Editing a nanobody against a VRR-NUC domain-containing protein

The target is a VRR-NUC domain-containing protein: MAIKTEAGEQEAVIQFCEYSGIDVIHIVNEGKRSARYGAELKRLGMRKGFPDLFVPIAKNGYHGLFIELKRDITSKPTKEQLTWIAKLNNAGYYATVCYGADAAIREIKNYFKENR

The starting binder is a nanobody, numbered sequentially along its chain: QVQLVESGGGLVQAGGSLRLSCAVSGRIVGNSGMGWFRQAPGKEREFVATITVRDGDTLYADSVKGRFTISRDTAKNMVFLQMNSLKIEDTALYYCAVLLGYDSGTFSDSDRYYYWGQGTQVTVSS

Folding the sequences together gives this model.
Amino acid sequence: MAIKTEAGEQEAVIQFCEYSGIDVIHIVNEGKRSARYGAELKRLGMRKGFPDLFVPIAKNGYHGLFIELKRDITSKPTKEQLTWIAKLNNAGYYATVCYGADAAIREIKNYFKENR
Amino acid sequence: QVQLVESGGGLVQAGGSLRLSCAVSGRIVGNSGMGWFRQAPGKEREFVATITVRDGDTLYADSVKGRFTISRDTAKNMVFLQMNSLKIEDTALYYCAVLLGYDSGTFSDSDRYYYWGQGTQVTVSS
């Protein structure tokens, strides 16, 4: 029985996209760093709470899909993450939270379904 | 920012009916839920009902099942709560809220609703 981690769930989503021929981009915002380097990245445009995953494909009137991926429902999005999700939705993107890989994969599949 | 504005509250006799409305500004995506909570003075906030955006599935608290109906107008980005057979116990401040990233364990958990209105008062008299 494997222990569920956010990274493991994210890898499963990436593998699904690769198998399915769907472009997905991990937006890297994390990593241990010195205070000086962190301040430099902020000056260069790094922003706390921006979503982890981006599907850069317009569909059904949306400019693209952003997913904030959480390991499972025991994890909650931060205030910064929710603020970015609201901004992105207002800008015409499909932006949301997904708890675990199965939920994220379901959302990706739904994103590509034709509207009826 | 997502903003929610409730309306339709008021004073009504027991056994009567009211219809609450909630207008949601901002875009709501398919894995969201739109719901109602209520809080009477001195009590904890209580789940009332929710409806899912993508599929229109509904969930109700046992205390309102059969008397209240949640529905939405997708074109107007609105959610409604039709309250029939009102009881004195239904007296409360009613809040509209949006659930983001719904899962089977999240519909009744107020901590998973990230956008809230200011509430509309419902008062049921004998």
């Amino acid at each position: 029985m494997a222990i569920k981690t956010e990274a493991g769930e994210q890898e499963a989503v990436i593998q699904f996209c690769e198998y399915s021929g769907i472009d997905v981009i991990h937006i890297v915002n994390e990593g241990k760093r010195s205070a000086r380097y962190g301040a430099e990245l902020k000056r260069l445009g790094m922003r706390k709470g921006f979503p982890d995953l981006f599907v850069p494909i317009a569909k059904n009137g949306y400019h693209g899909l952003f997913i904030e991926l959480k390991r499972d429902i025991t994890s909650k999005p931060t205030k910064e993450q929710l603020t970015w999700i609201a901004k992105l939705n207002n800008a015409g993107y499909y932006a949301t939270v997904c708890y675990g890989a199965d939920a994220a994969i379901r959302e990706i599949k739904n994103y590509f379904k034709e509207n009826r | 920012q997502v903003q929610l504005v409730e309306s339709g509250g008021g004073l009504v006799q027991a056994g009567g009916s009211l219809r609450l409305s909630c207008a949601v500004s901002g875009r709501i995506v398919g894995n969201s839920g739109m719901g109602w909570f209520r809080q009477a003075p001195g009590k904890e906030r209580e789940f009332v009902a929710t409806i899912t955006v993508r599929d229109g599935d509904t969930l109700y608290a046992d205390s309102v099942k059969g008397r209240f109906t949640i529905s939405r107008d997708t074109a107007k980005n609105m959610v409604f709560l039709q309250m029939n057979s009102l009881k004195i116990e239904d007296t409360a401040l009613y809040y509209c809220a949006v659930l983001l990233g719904y899962d089977s364990g999240t519909f009744s958990d107020s901590d998973r609703y990230y956008y809230w209105g200011q509430g509309t008062q419902v008062t049921v008299s004998s």

All structures and effects on binding described here are a model's predictions, not measurements.

The first variant carries R54→L in the binder's CDR2, an edit predicted to be very harmful. The arginine forms a salt bridge with target E107, hydrogen bonds to Y94 and lies against N110. Leucine, shorter and nonpolar, keeps none of these contacts, which probably accounts for the loss. The starting design remains the incumbent.

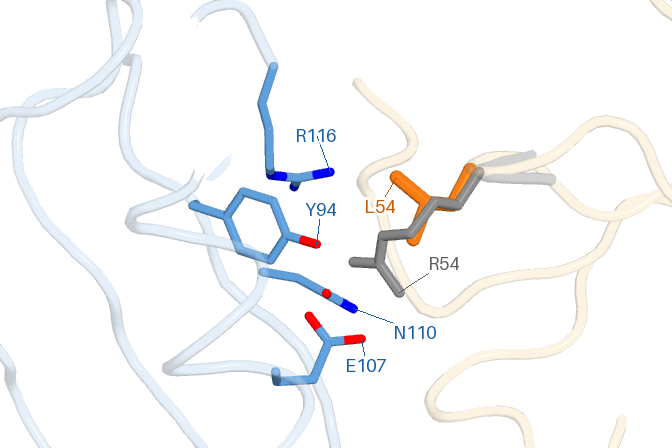
R54→L near target Y94, E107 and N110, with the old side chain gray, the new one orange and target residues blue. Only one of the repeated predictions is pictured each time, with dashes for its possible hydrogen bonds; the discussion ignores those that don't recur across predictions.

With N31→S in CDR1, the modelled interaction is about as strong as before. Serine gives up asparagine's contact with target E107 and its hydrogen bond to the V97 backbone. However, it still hydrogen bonds to T96 and adds a backbone hydrogen bond with Y94, which may compensate. The incumbent keeps asparagine.

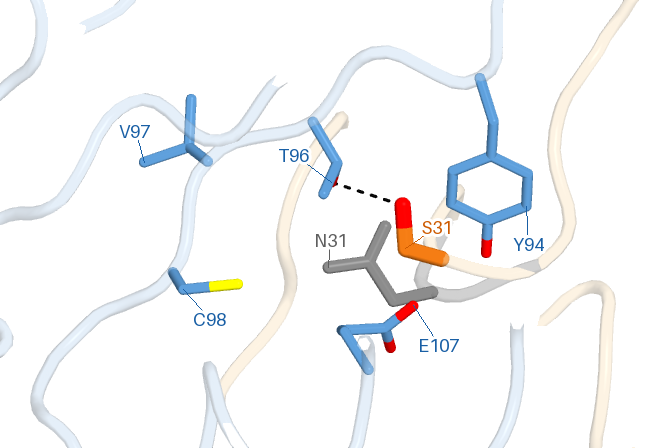
N31→S beside target Y94, T96, V97 and E107.

The CDR1 edit V29→F is disfavored by the calculation and is dropped. Valine rests on target Y94, and phenylalanine reaches N89 as well, while binder R27 shifts from N89 to G92. The bulky ring may crowd the loop, so a wider contact need not be a better one.

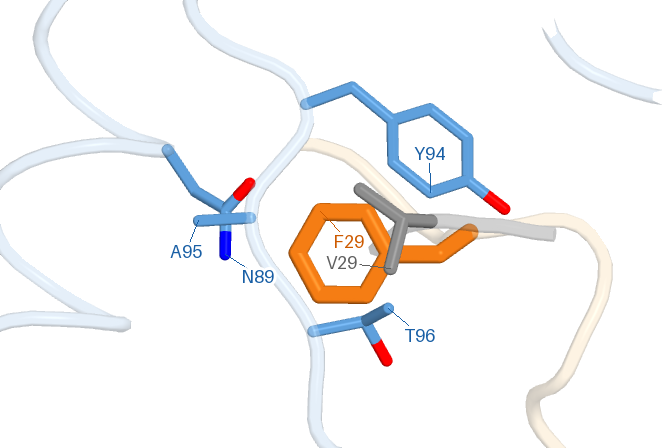
V29→F beside target N89 and Y94.

In CDR3, R112→V is predicted to be harmless but brings no gain, and is not kept. Arginine hydrogen bonds to target Y99 and the backbone of I73 and S75, and touches I73 and K76. Valine retains only the I73 contact, and the salt bridge from binder D111 to target K76 also disappears. This polar network apparently contributes less than its extent suggests.

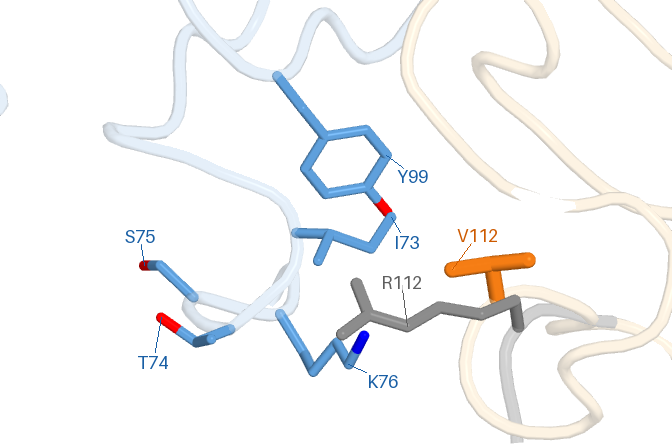
R112→V near target I73, S75, K76 and Y99.

G101→L, also in CDR3, makes the modelled interaction much weaker and is discarded. Glycine only grazes target T96, V97 and Y99. With leucine, the model cannot place the binder reliably, so there are no new contacts to interpret. There may simply be no room for the side chain.

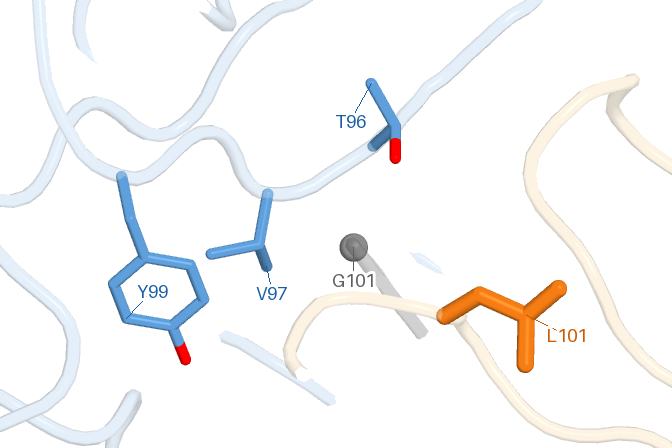
G101→L near target T96, V97 and Y99.

The calculation is indifferent to D103→V in CDR3, and the incumbent stands. Aspartate lies against target I73, and valine touches both I73 and Y99. A nonpolar side chain should suit those neighbors, but binder Y114 loses its contacts with target P77 and Y99, and the various shifts may cancel.

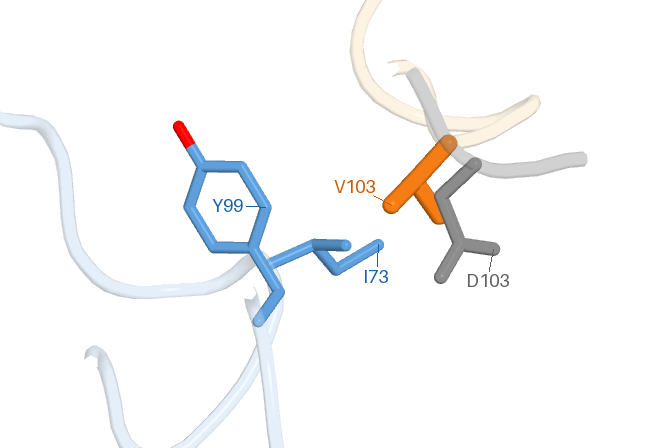
D103→V beside target I73 and Y99.

V29→P in CDR1 is predicted to be helpful, and this variant becomes the incumbent. Where valine touches only target Y94, proline nestles against N89, Y94 and T96, although binder Y114 loses its hydrogen bond to target Y99. Unlike phenylalanine, proline widens the contact without adding bulk. Its ring also restricts the backbone and may hold the loop in a suitable shape.

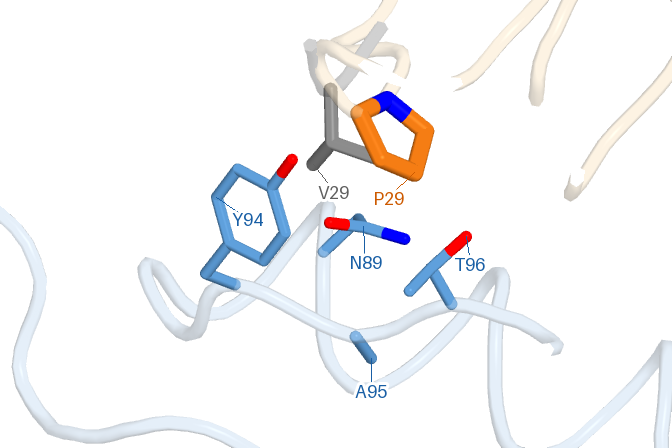
V29→P beside target N89, Y94 and T96.

The next variant adds T106→Y in CDR3, and the modelled interaction gets weaker. Tyrosine touches target I73, just as threonine does. Elsewhere, binder Y114 and Y115 gain hydrogen bonds to the target, while binder P29 loses contact with target N89. These mixed changes do not clearly explain the result. Threonine stays.

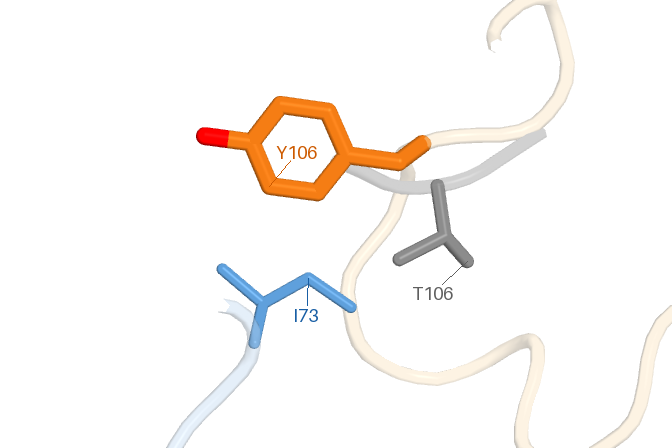
T106→Y beside target I73.

R27→E in CDR1 is strongly disfavored by the calculation and is not carried forward. In the incumbent, the arginine lies against target Y62. Glutamate touches N89 instead, and binder P29 trades N89 for A95. An aromatic ring is generally a better partner for a long cationic side chain than for a carboxylate, so the charge reversal is a plausible cause.

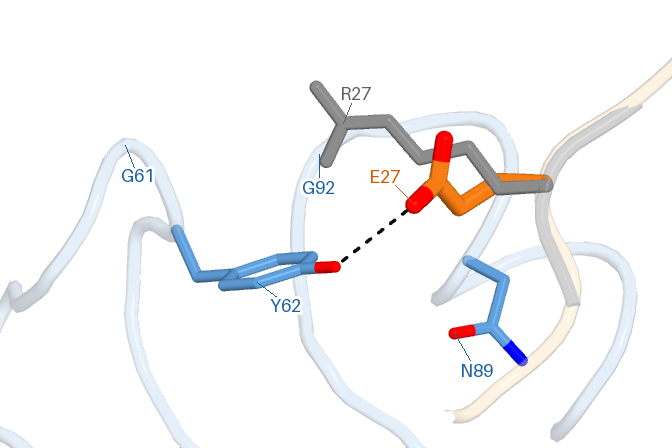
R27→E near target Y62 and N89.

G101→M in CDR3 is predicted to be very harmful, so glycine is retained. Methionine replaces glycine's faint contacts with packing against target V97, C98 and Y99, while binder P29 comes away from target N89. Both leucine and methionine fare badly here, suggesting that the loop needs either glycine's close approach or its backbone flexibility.

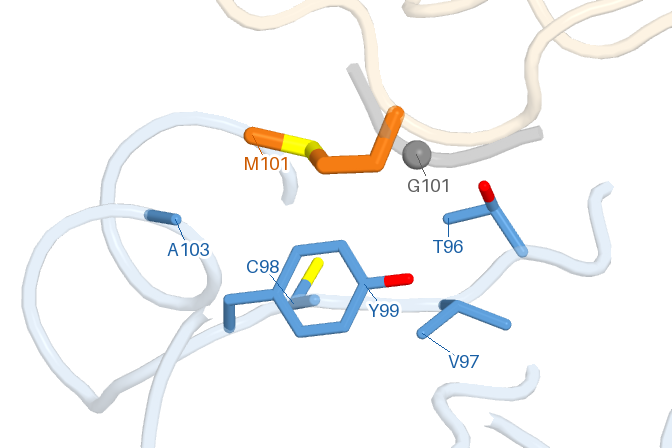
G101→M beside target V97, C98 and Y99.

R112→Q in CDR3 leaves the modelled interaction essentially unchanged and is not adopted. Glutamine keeps arginine's contact with target K76 but not its hydrogen bond to the I73 backbone, and binder D111 again loses its salt bridge. As with valine, neither the positive charge nor that bridge appears essential.

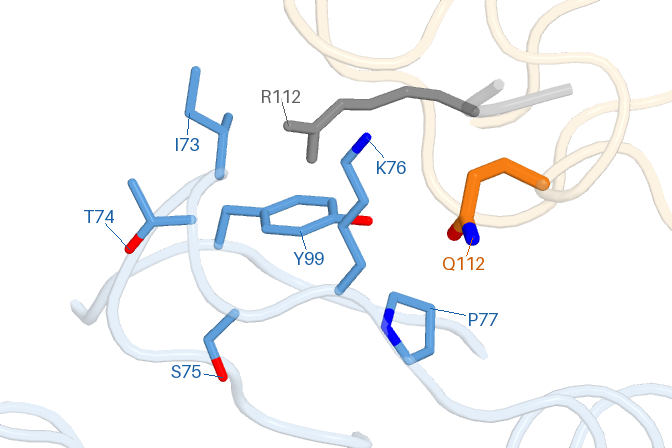
R112→Q near target I73 and K76.

With R54→K in CDR2, the modelled interaction gets much weaker, and the incumbent is unchanged. Lysine preserves the charge but merely brushes target N110, losing both the E107 salt bridge and the Y94 hydrogen bond. Several CDR1 contacts also rearrange. The site seems to need arginine's reach and its broad guanidinium group, which can donate hydrogen bonds to two partners at once.

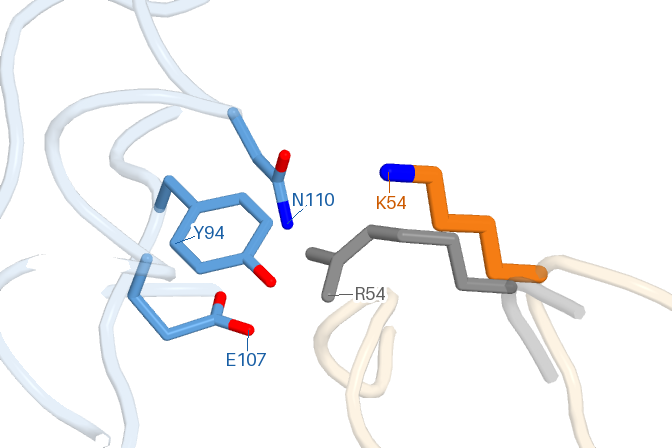
R54→K near target Y94, E107 and N110.

Y115→V in CDR3 is predicted to be harmless, with no advantage over the incumbent, which keeps tyrosine. The ring rests on target A86, whereas valine makes no lasting contact. Binder L100 meanwhile settles against target I85 and V97. Either this offsets the loss or the A86 contact matters little.

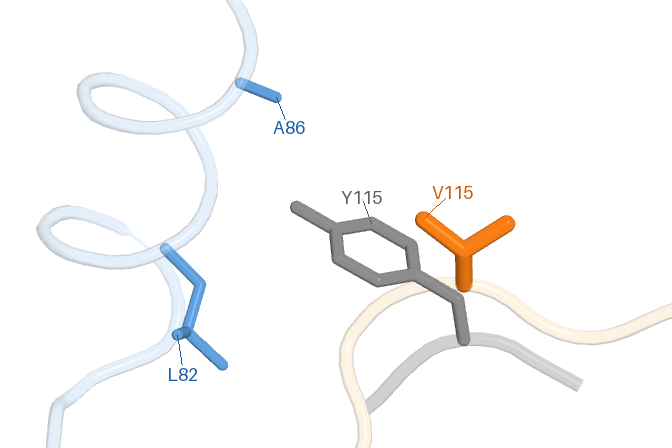
Y115→V near target L82 and A86.

The calculation strongly disfavors R54→V in CDR2, and the edit is dropped. Valine holds none of arginine's contacts with target Y94, E107 and N110. Leucine, lysine and valine all lose the salt bridge and the hydrogen bond, and all fare badly, which points to this pair of interactions as an anchor.

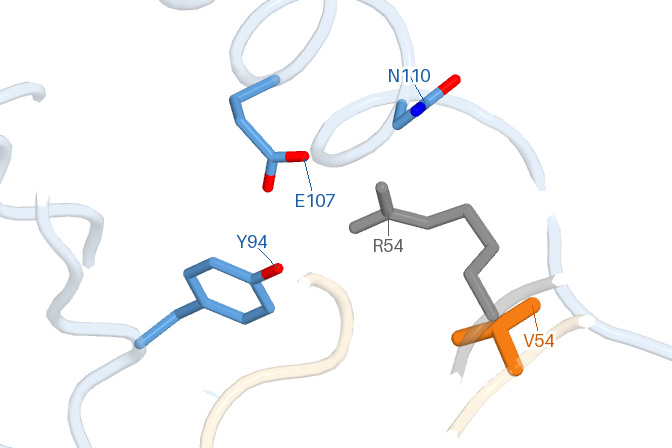
R54→V near target Y94, E107 and N110.

Y114→D in CDR3 is neutral in the calculation and is not kept. Aspartate touches target L82, as tyrosine does. Binder L100 gains contact with target I85 and V97, and binder D111 exchanges its salt bridge to target K76 for a backbone hydrogen bond. Tolerance of so different a side chain suggests that the aromatic ring is dispensable.

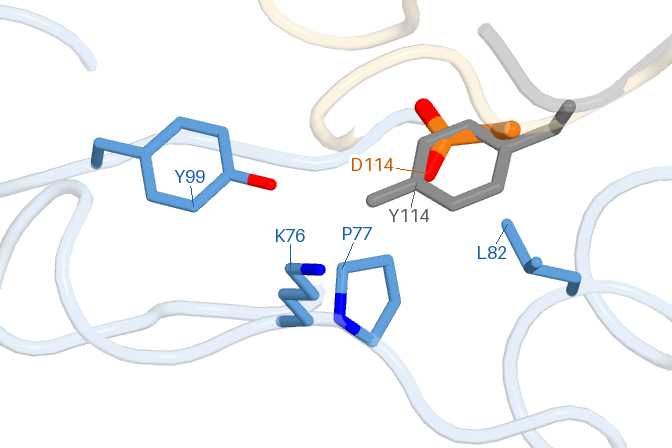
Y114→D near target K76 and L82.

L100→I in CDR3 makes the modelled interaction stronger, and the variant becomes the incumbent. Leucine only skims target L82, I85 and V97, whereas isoleucine packs against T96. Binder D103 also gains contact with target Y99. The two side chains are the same size, so the benefit probably comes from shape: isoleucine branches nearer the backbone and may fit the target's strand more closely.

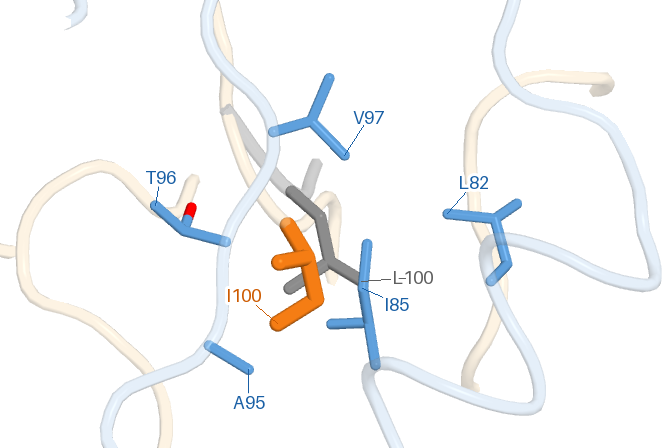
L100→I near target L82, I85, T96 and V97.

The best design combines V29→P and L100→I and is predicted to bind much more strongly than the starting nanobody: QVQLVESGGGLVQAGGSLRLSCAVSGRIPGNSGMGWFRQAPGKEREFVATITVRDGDTLYADSVKGRFTISRDTAKNMVFLQMNSLKIEDTALYYCAVLIGYDSGTFSDSDRYYYWGQGTQVTVSS

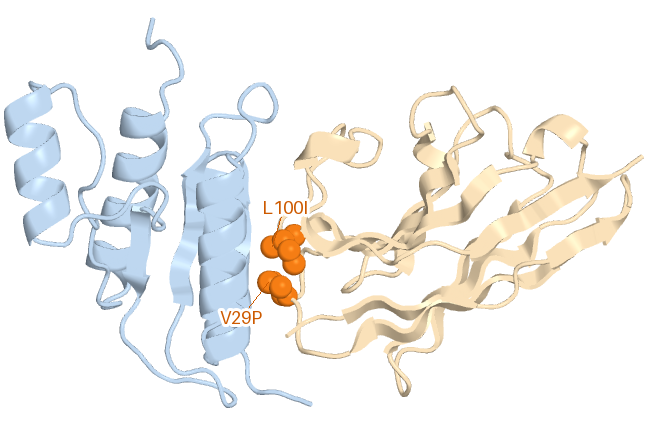
The final complex, with the target pale blue, the binder pale orange and the side chains that differ from the start as orange spheres.

The predictions favor a binder that fits closely along the target strand from Y94 to Y99 and reaches E107 on the adjacent helix. Binder position 54 needs arginine to link target Y94 and E107, and even lysine is a poor substitute. Arginine is also preferred to glutamate at binder position 27, beside target Y62. Compact nonpolar residues do best around target T96, with proline at binder position 29 and isoleucine at 100. Binder position 31 hydrogen bonds to the same strand with either asparagine or serine, and position 101 is best left as glycine.

Binder positions 103, 112, 114 and 115, which face the target's I73 to K76 loop and the helix bearing L82 and A86, tolerate the substitutions tried without predicted gain. The edits to avoid are replacing R54, reversing the charge at 27, and adding bulk at 29, 106 or especially 101. In these predictions, a well-fitting side chain counts for more than a larger one that touches more of the target.